# Mutating a nanobody against an Lrp/AsnC family regulator

Our target is an Lrp/AsnC family transcriptional regulator from Thermoprotei: MEAVLLINCIPGKEDEISQKLRTLPWVKVVYLVYGTYDIVVVIDVPTRDDLRTLVTKHIRGINGILSTTTLLVYERYEGLSV

Our starting binder is this nanobody, numbered sequentially along its chain: EVQLVESGGGLVQPGGSLRLSCAASGFTSKYIIYAWFRQAPGKEREFVAESLNIFFTDYGASVVGRFTMSRDDSKNTVYLQMNSLRAEDTAVYYCAAKDWRHFSGPYEYWGQGTLVTVSS

Backbone model:
């Protein structure tokens, strides 16, 4: 199952947090972004329990994270270009 | 075959320090979650520490700030540095492990345990 995490963190901690996030199981990509959020994480996990454990126990436990928002993907369309 | 072998237990004075080791073998995956648990006589097994990898370590409330878990993946070994030991830390300490694929599930592999006794 696929999920997108939207993360806000303490300013200046984005690189440190992202380097930790990229070591976690089932993390596909970590984006550092401009705008309302600081970090966007794409996750593809086998089960709902694995997602819950990954997000609530491990991701939210990282020092410097202020908030996380989990978006469960119910449908995905690939772009048709190239 | 997966095997976990603890060592380093012994008798230590209150306020003292002790370092436990757990040698792991037989895993076919690089992505292993390790933990330490302990069990005092007549009590339930208690979570002590968990290492998801070198960046993610979590501690039980009764040991946070006093115990430090670390791991050396090149040697397939995990450690538990126990400082400021108290009588209530007396227990058999167990090394446990599981593959990341079972990461929300129970620990699959257990060592035989090593006895730590804290007494004056």
């Amino acid at each position: 199952m696929e999920a997108v995490l939207l993360i806000n963190c303490i300013p200046g901690k984005e690189d440190e947090i992202s380097q930790k996030l990229r070591t976690l199981p089932w993390v596909k990509v970590v984006y550092l972004v401009y705008g309302t959020y600081d970090i966007v994480v794409v996750i593809d996990v086998p089960t709902r329990d694995d997602l819950r454990t990954l997000v609530t126990k491990h991701i939210r436990g990282i020092n410097g994270i202020l908030s996380t928002t989990t978006l469960l993907v119910y449908e995905r369309y690939e772009g048709l270009s190239v | 075959e997966v095997q976990l072998v603890e060592s380093g237990g012994g008798l230590v004075q209150p306020g003292g320090s002790l370092r436990l080791s757990c040698a792991a073998s037989g895993f076919t995956s690089k992505y292993i979650i390790y933990a330490w648990f302990r069990q005092a006589p007549g009590k339930e097994r208690e979570f002590v520490a968990e290492s998801l990898n070198i960046f993610f370590t979590d501690y039980g409330a009764s040991v946070v700030g006093r115990f430090t878990m670390s791991r050396d993946d090149s040697k397939n070994t995990v450690y538990l540095q126990m400082n400021s030991l108290r009588a209530e830390d007396t227990a058999v300490y167990y090394c446990a492990a599981k593959d990341w694929r079972h990461f929300s599930g129970p620990y699959e592999y257990w060592g035989q345990g090593t006895l730590v006794t804290v007494s004056s």

Every structure and every effect on binding here comes from a computer model, and none is measured.

## N53->R and F56->I

We begin with two mutations in the binder's CDR2. N53 hydrogen-bonds to both the backbone and the side chain of target T23, while F56 lies against target K20, L24 and I62.

With arginine and isoleucine in their places, the candidate is predicted to bind worse, so the starting sequence remains our working design. No reliable bound structure emerges. Arginine may be too long for asparagine's hydrogen bonds, and isoleucine may cover less surface than the ring, but we cannot separate the two effects.

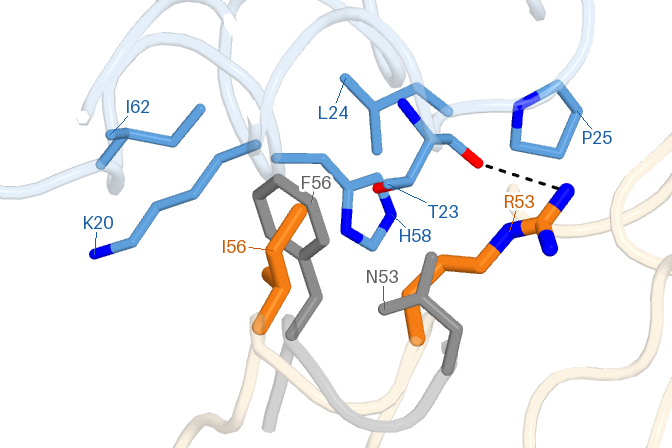
N53->R and F56->I are shown near target K20, T23, L24 and I62, with old side chains in gray, new ones in orange and target residues in blue. Here and below, any dashes link polar atoms that lie close in one sampled model; the text goes by what most predictions agree on, which may be fewer bonds.

## Y31->F and F103->L

In CDR1, Y31 has no steady partner on the target. In CDR3, F103 spreads across target P25, W26, D50, T53, L54 and H58.

With phenylalanine at 31 and leucine at 103, predicted affinity is essentially unchanged, and we keep neither mutation. F31 also finds no steady partner, and L103 touches just target T53 and L54. That suggests position 103 can do without an aromatic ring.

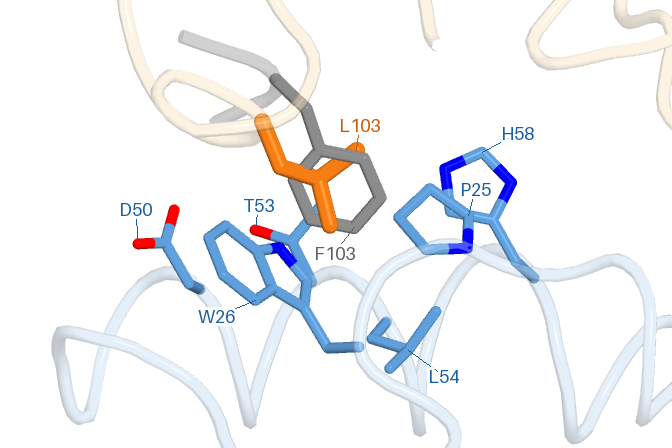
F103->L is shown among target P25, W26, D50, T53, L54 and H58.

## R101->T and F103->I

Both of these mutations sit in CDR3. R101, which only grazes target W26, becomes threonine, and F103, on its broad patch around target W26 and L54, becomes isoleucine.

This candidate is predicted to bind better and becomes the working design. T101 brushes target P46 and D50, and I103 rests on target W26, D50 and L54. Notice the changes elsewhere: binder I33 meets target W26, binder D58 meets target K57, and binder W100 loses target L24 but gains a backbone hydrogen bond to W26. Smaller side chains may let the loops settle closer, though neither mutation can take the credit alone.

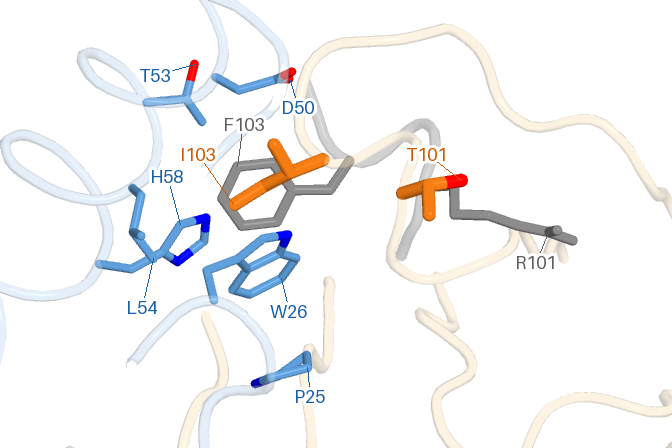
R101->T and F103->I appear with target residues including W26, D50 and L54.

## Y31->F

Now we remove only the hydroxyl of Y31, a CDR1 residue that in the working design leans on target P25.

The result is a large predicted loss, and tyrosine stays. The model cannot place this candidate with confidence. The same mutation seems harmless in the earlier pair, where Y31 has no steady contact, so the hydroxyl may matter only once this residue sits against the target.

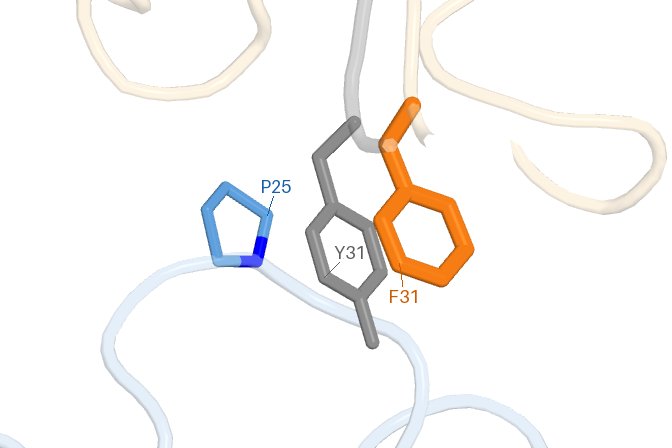
Y31->F is shown beside target P25.

## F56->M

Back in CDR2, we put methionine in place of F56, whose ring now sits among target K20, L24, H58 and I62.

Predicted affinity is far lower, so we keep phenylalanine. There is no trustworthy structure to inspect. Methionine is hydrophobic too, but a flexible chain probably cannot replace a flat, rigid ring on this patch.

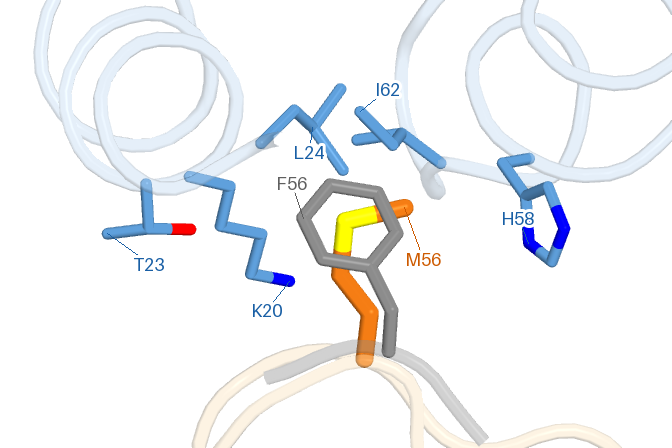
F56->M is shown with target K20, L24, H58 and I62.

## I103->R and S104->Y

Here two CDR3 neighbours grow, to arginine and tyrosine. I103 contacts target W26, D50 and L54. S104 nestles against target D49 and D50, hydrogen-bonding to D50 through both backbone and side chain.

The pair underperforms badly in silico and is dropped. With no dependable pose, we can only infer why: arginine brings charge to a largely nonpolar spot, and tyrosine may be too bulky for serine's place.

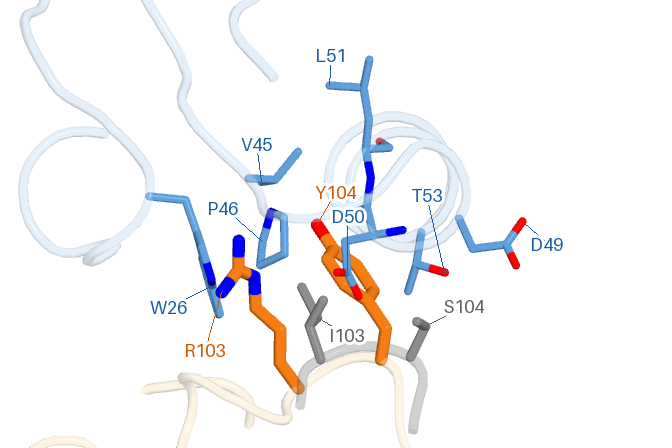
I103->R and S104->Y are laid onto the earlier design's pose, near target W26, D49, D50 and T53.

## L52->T and F55->Y

In CDR2, L52 touches target W26 and H58, and F55 rests on target T23. Threonine and tyrosine each introduce a hydroxyl.

Together they are predicted to weaken binding greatly, and we keep neither. The binder's placement becomes uncertain. Threonine may fall short of leucine's partners, or either hydroxyl may be costly to bury.

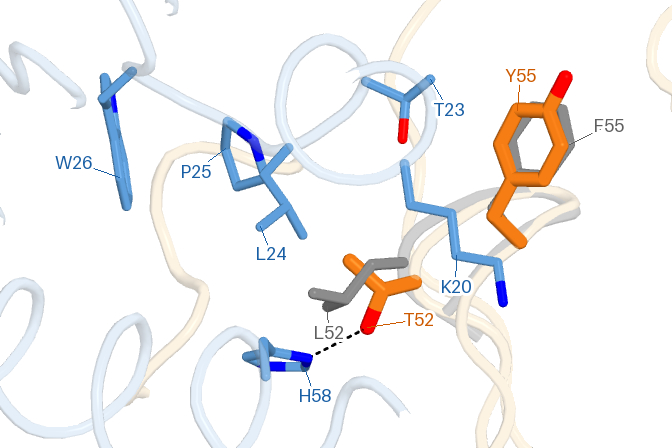
L52->T and F55->Y appear near target T23, W26 and H58.

## Y31->F and F56->W

Next come two aromatic swaps: phenylalanine for Y31, which lies on target P25, and tryptophan for F56, which lies on target K20, L24, H58 and I62.

This candidate is predicted to bind far worse and is set aside. It yields no convincing complex. Since Y31->F alone is already a large predicted loss, we learn little about tryptophan itself.

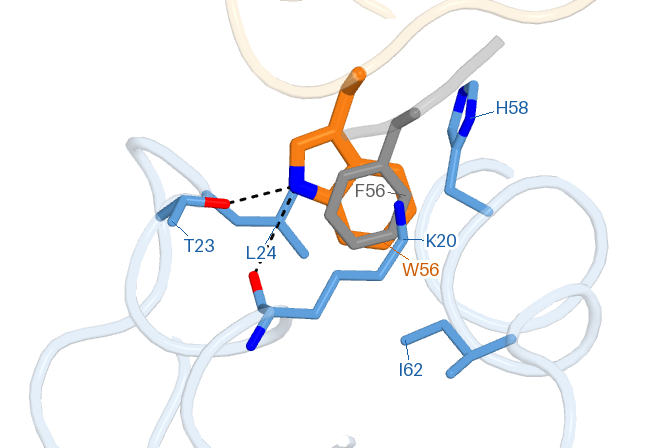
F56->W is shown among target K20, L24, H58 and I62.

## F56->Y

This mutation keeps the ring of F56, which contacts target K20, L24, H58 and I62, and adds a hydroxyl at its tip.

We get a large predicted loss, so F56 stays. The model settles on no clear pose. A plausible reading is that the ring fits snugly, leaving a hydroxyl without room or a hydrogen-bond partner.

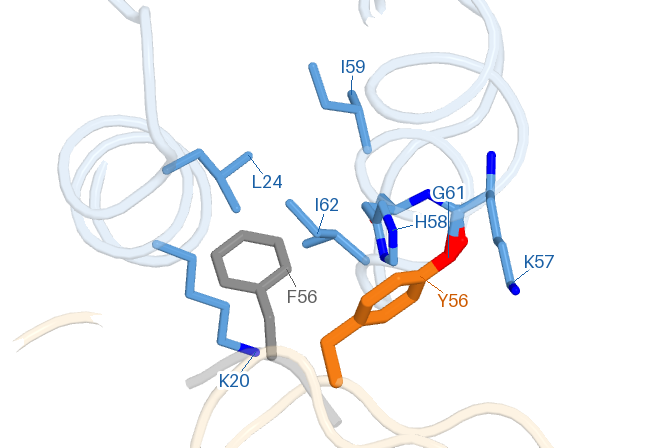
F56->Y is shown with target residues including K20, L24, H58, G61 and I62.

## I54->E and H102->N

Neither I54 in CDR2 nor H102 in CDR3 makes steady contact with the target. They become glutamate and asparagine.

The candidate outperforms the working design in silico, and both mutations carry forward. The new residues make no steady contact either, but others shift. Binder W100 regains target L24, and binder T101 now lies against target W26, taking over the backbone hydrogen bond from W100. Binder Y31 and I33 lose target P25 and W26, respectively. The effect may be indirect, as these contacts do not clearly explain it.

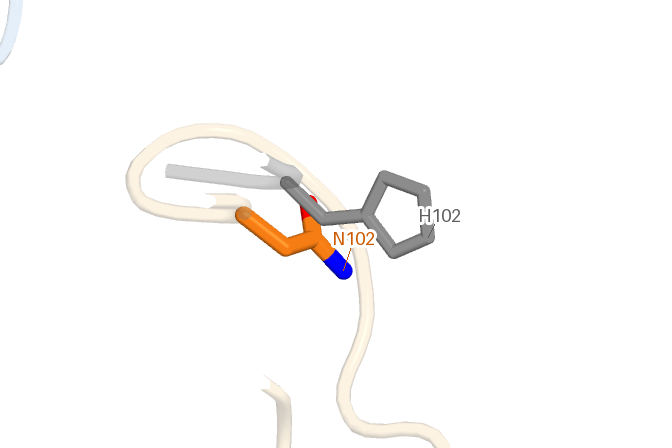
H102->N is shown with no target residue close enough to draw.

## I103->S and S104->G

Now we shrink two CDR3 residues, to serine and glycine. I103 currently touches target P25, D50, T53 and L54, while S104 sits against target D49 and hydrogen-bonds to D50.

Predicted affinity is much lower, and the working design stands. No bound arrangement is reliable. Probably the loop misses the nonpolar bulk at 103, the hydroxyl at 104, or both, and glycine may also loosen it.

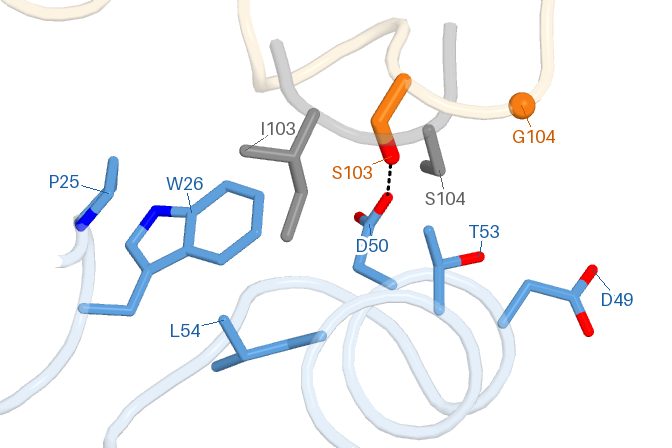
I103->S and S104->G appear with target P25, D49, D50, T53 and L54.

## L52->P and F56->N

In CDR2, L52 leans on target H58, and F56 on target K20, L24, H58 and I62. We substitute proline and asparagine.

The pair is predicted to weaken binding sharply and is discarded. The model cannot say where this binder sits. Proline may distort the loop, and a small polar amide is probably a poor match for target L24 and I62.

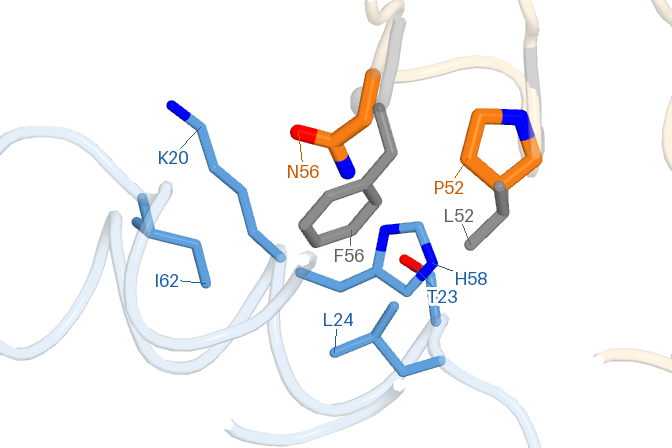
L52->P and F56->N are laid onto the earlier design's pose, beside target K20, L24, H58 and I62.

## I103->L

In CDR3, I103 contacts target P25, D50, T53 and L54. Leucine is the same size, with its branch one carbon farther from the backbone.

This is a predicted gain, and L103 joins the working design. It keeps target D50, T53 and L54 and trades P25 for W26. Binder Y31 returns to target P25, and binder I33 and L52 reach target W26. Meanwhile, binder T101 releases W26, and binder W100 leaves target L24. With size held constant, shape is the likely reason: leucine seems to let the loops gather around target W26.

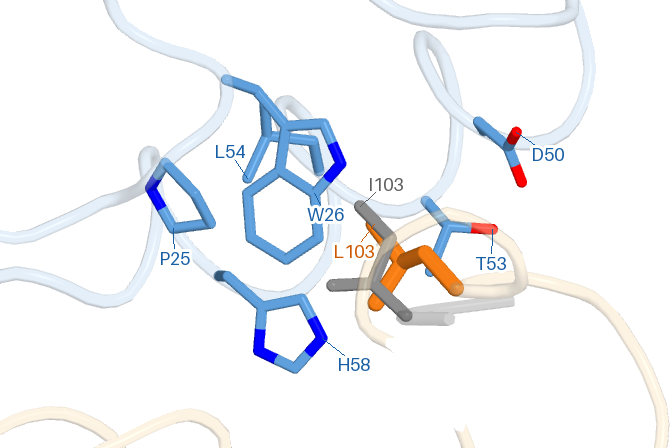
I103->L is shown among target P25, W26, D50, T53 and L54.

## Y31->I

With Y31 in CDR1 once more on target P25, we exchange its ring for isoleucine.

The candidate is predicted to bind much worse, so tyrosine remains. I31 has no steady contact, binder I33 and L52 lose target W26, and binder D58 loses target K57. Aromatic rings stack well on proline, and this tyrosine may help seat the wider interface.

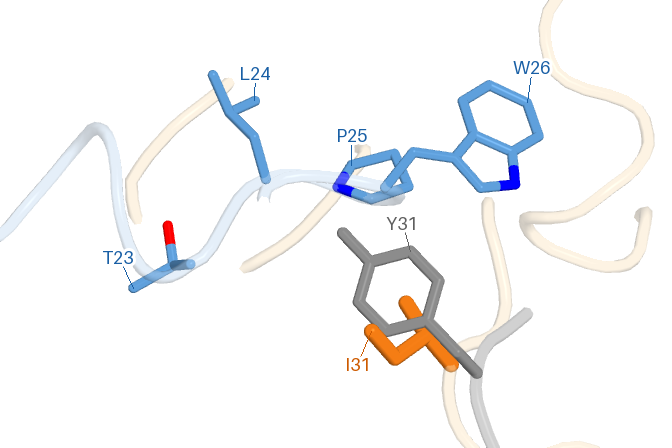
Y31->I appears beside target T23, L24, P25 and W26.

## S104->T

In CDR3, S104 lies against target D49 and D50, with backbone and side-chain hydrogen bonds to D50. Threonine keeps the hydroxyl and adds a methyl group.

The predicted loss is large, and we keep serine. T104 touches target D50 and T53 and retains the side-chain hydrogen bond, but not the backbone one. Farther off, binder Y31 loses target P25, and binder I33 and L52 lose target W26. The extra methyl may nudge the loop out of position.

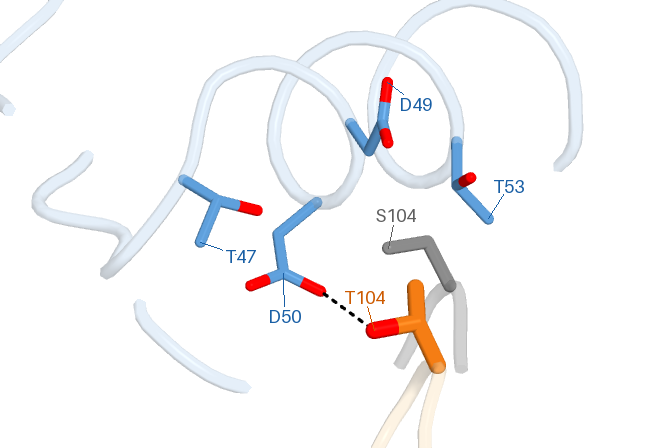
S104->T is shown with target T47, D49, D50 and T53.

## N102->R and L103->I

Staying in CDR3, N102, which just skims target D50, becomes arginine. L103, on target W26, D50, T53 and L54, returns to isoleucine.

This candidate underperforms in silico, and neither mutation is kept. Despite its positive charge, R102 also only skims target D50. I103 gains a backbone hydrogen bond to D50 but loses target L54. That fits the predicted preference for leucine, though arginine may contribute.

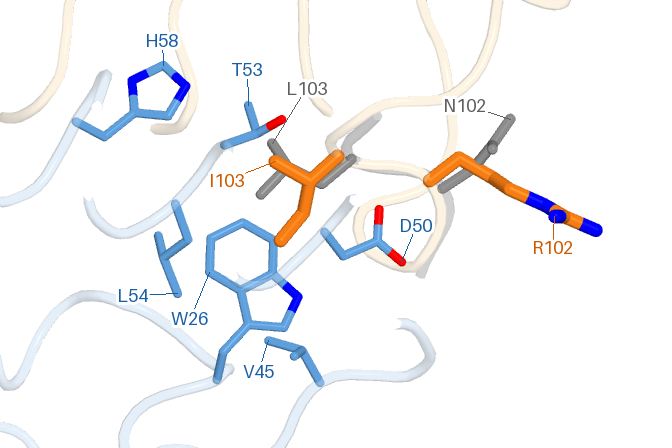
N102->R and L103->I appear near target W26, D50, T53 and L54.

## Y31->W and S104->T

Here tryptophan replaces Y31, the partner of target P25, and threonine replaces S104, the partner of target D49 and D50.

Predicted affinity is far lower, leaving the working design as it is. W31 makes no steady contact, whereas T104 keeps serine's hydrogen bonds this time and also touches target T53. The lost proline contact may matter, but S104->T alone is a large predicted loss, so we cannot single out tryptophan.

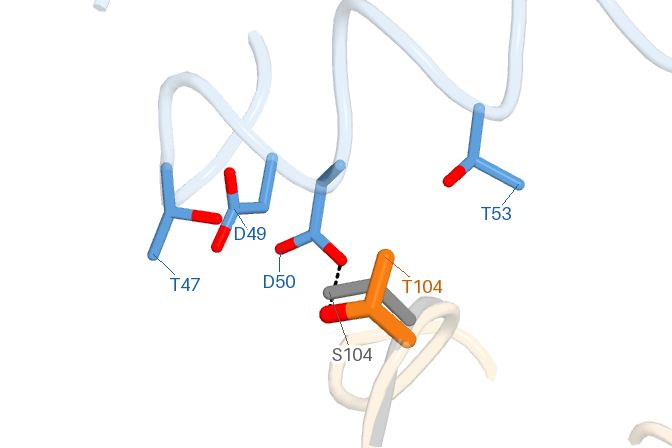
S104->T appears beside target T47, D49, D50 and T53.

## F56->I and L103->F

This pair takes a ring out of CDR2 and puts one into CDR3. F56 contacts target K20, L24, H58 and I62, and L103 contacts target W26, D50, T53 and L54.

The mutations are predicted to weaken binding severely and are dropped. No credible pose results. Since the starting design accommodates F103, the missing ring at 56 is the likelier cause, though this candidate does not isolate it.

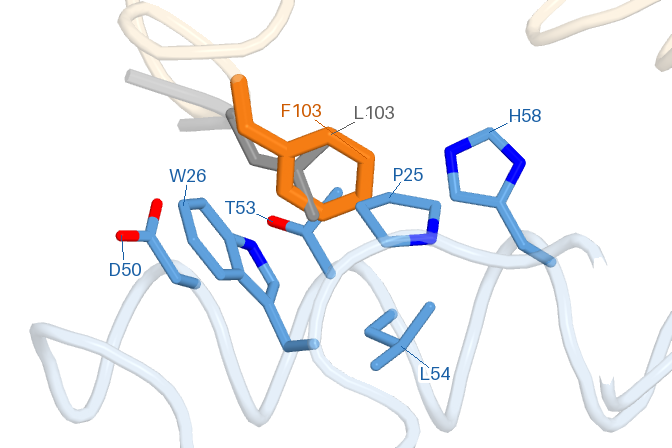
L103->F is shown among target W26, D50, T53 and L54.

## S104->K

In CDR3, S104 hydrogen-bonds to target D50 and touches target D49. Lysine puts a positive charge beside these acidic residues.

The candidate is predicted to bind far worse, and serine stays. The model finds no dependable complex. Taken with threonine's result, this suggests that a compact fit matters more here than complementary charge.

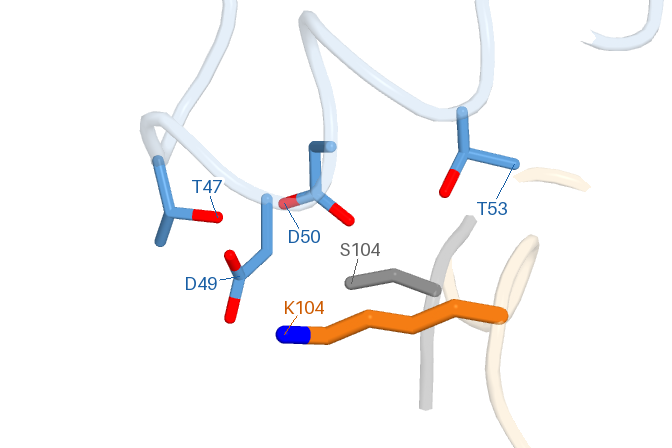
S104->K is shown near target T47, D49, D50 and T53.

## I54->E, R101->T, H102->N and F103->L together

Our best design is the working design reached with I103->L, and it carries these four mutations relative to the start: EVQLVESGGGLVQPGGSLRLSCAASGFTSKYIIYAWFRQAPGKEREFVAESLNEFFTDYGASVVGRFTMSRDDSKNTVYLQMNSLRAEDTAVYYCAAKDWTNLSGPYEYWGQGTLVTVSS

It is predicted to bind far better than the starting nanobody, with moderate confidence in the modelled interface.

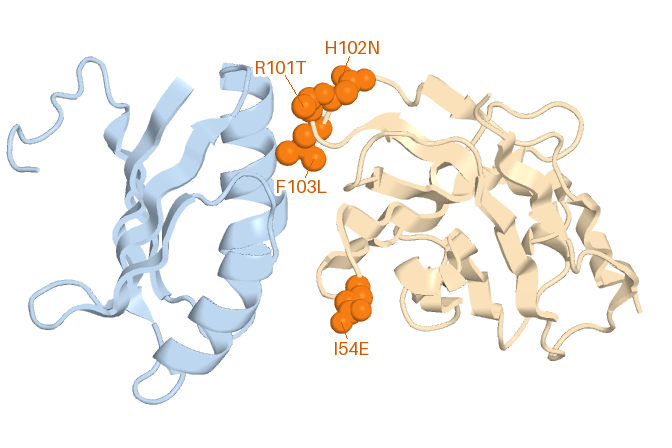
The whole final complex is shown with the target in pale blue, the binder in pale orange and the side chains that differ from the start as orange spheres.

So what does this target want from a binder? Around target P25 and W26, the predictions favor a hydrophobic cluster drawn from all three binder loops: Y31, I33, L52, W100 and L103. At 103, which also reaches target L54, they prefer leucine to isoleucine. At 31 they favor tyrosine once it rests on P25.

They also favor phenylalanine at binder position 56, against target K20, L24, H58 and I62, and a small serine at 104, hydrogen-bonded to target D50. Binder N53 and F55 hold target T23, while binder E50 forms a salt bridge with target K57, with binder D58 alongside, though none of these is tested alone. The polar binder residues E54, T101 and N102 are favored as well, but each arrives as half of a pair.

As for what to avoid, the predictions argue against replacing F56, enlarging S104 or swapping out a tyrosine seated at 31. From paired mutations only, they also discourage polar or charged residues at 103, and threonine or proline at 52. On this surface, a single hydroxyl or methyl group can bring a large predicted loss.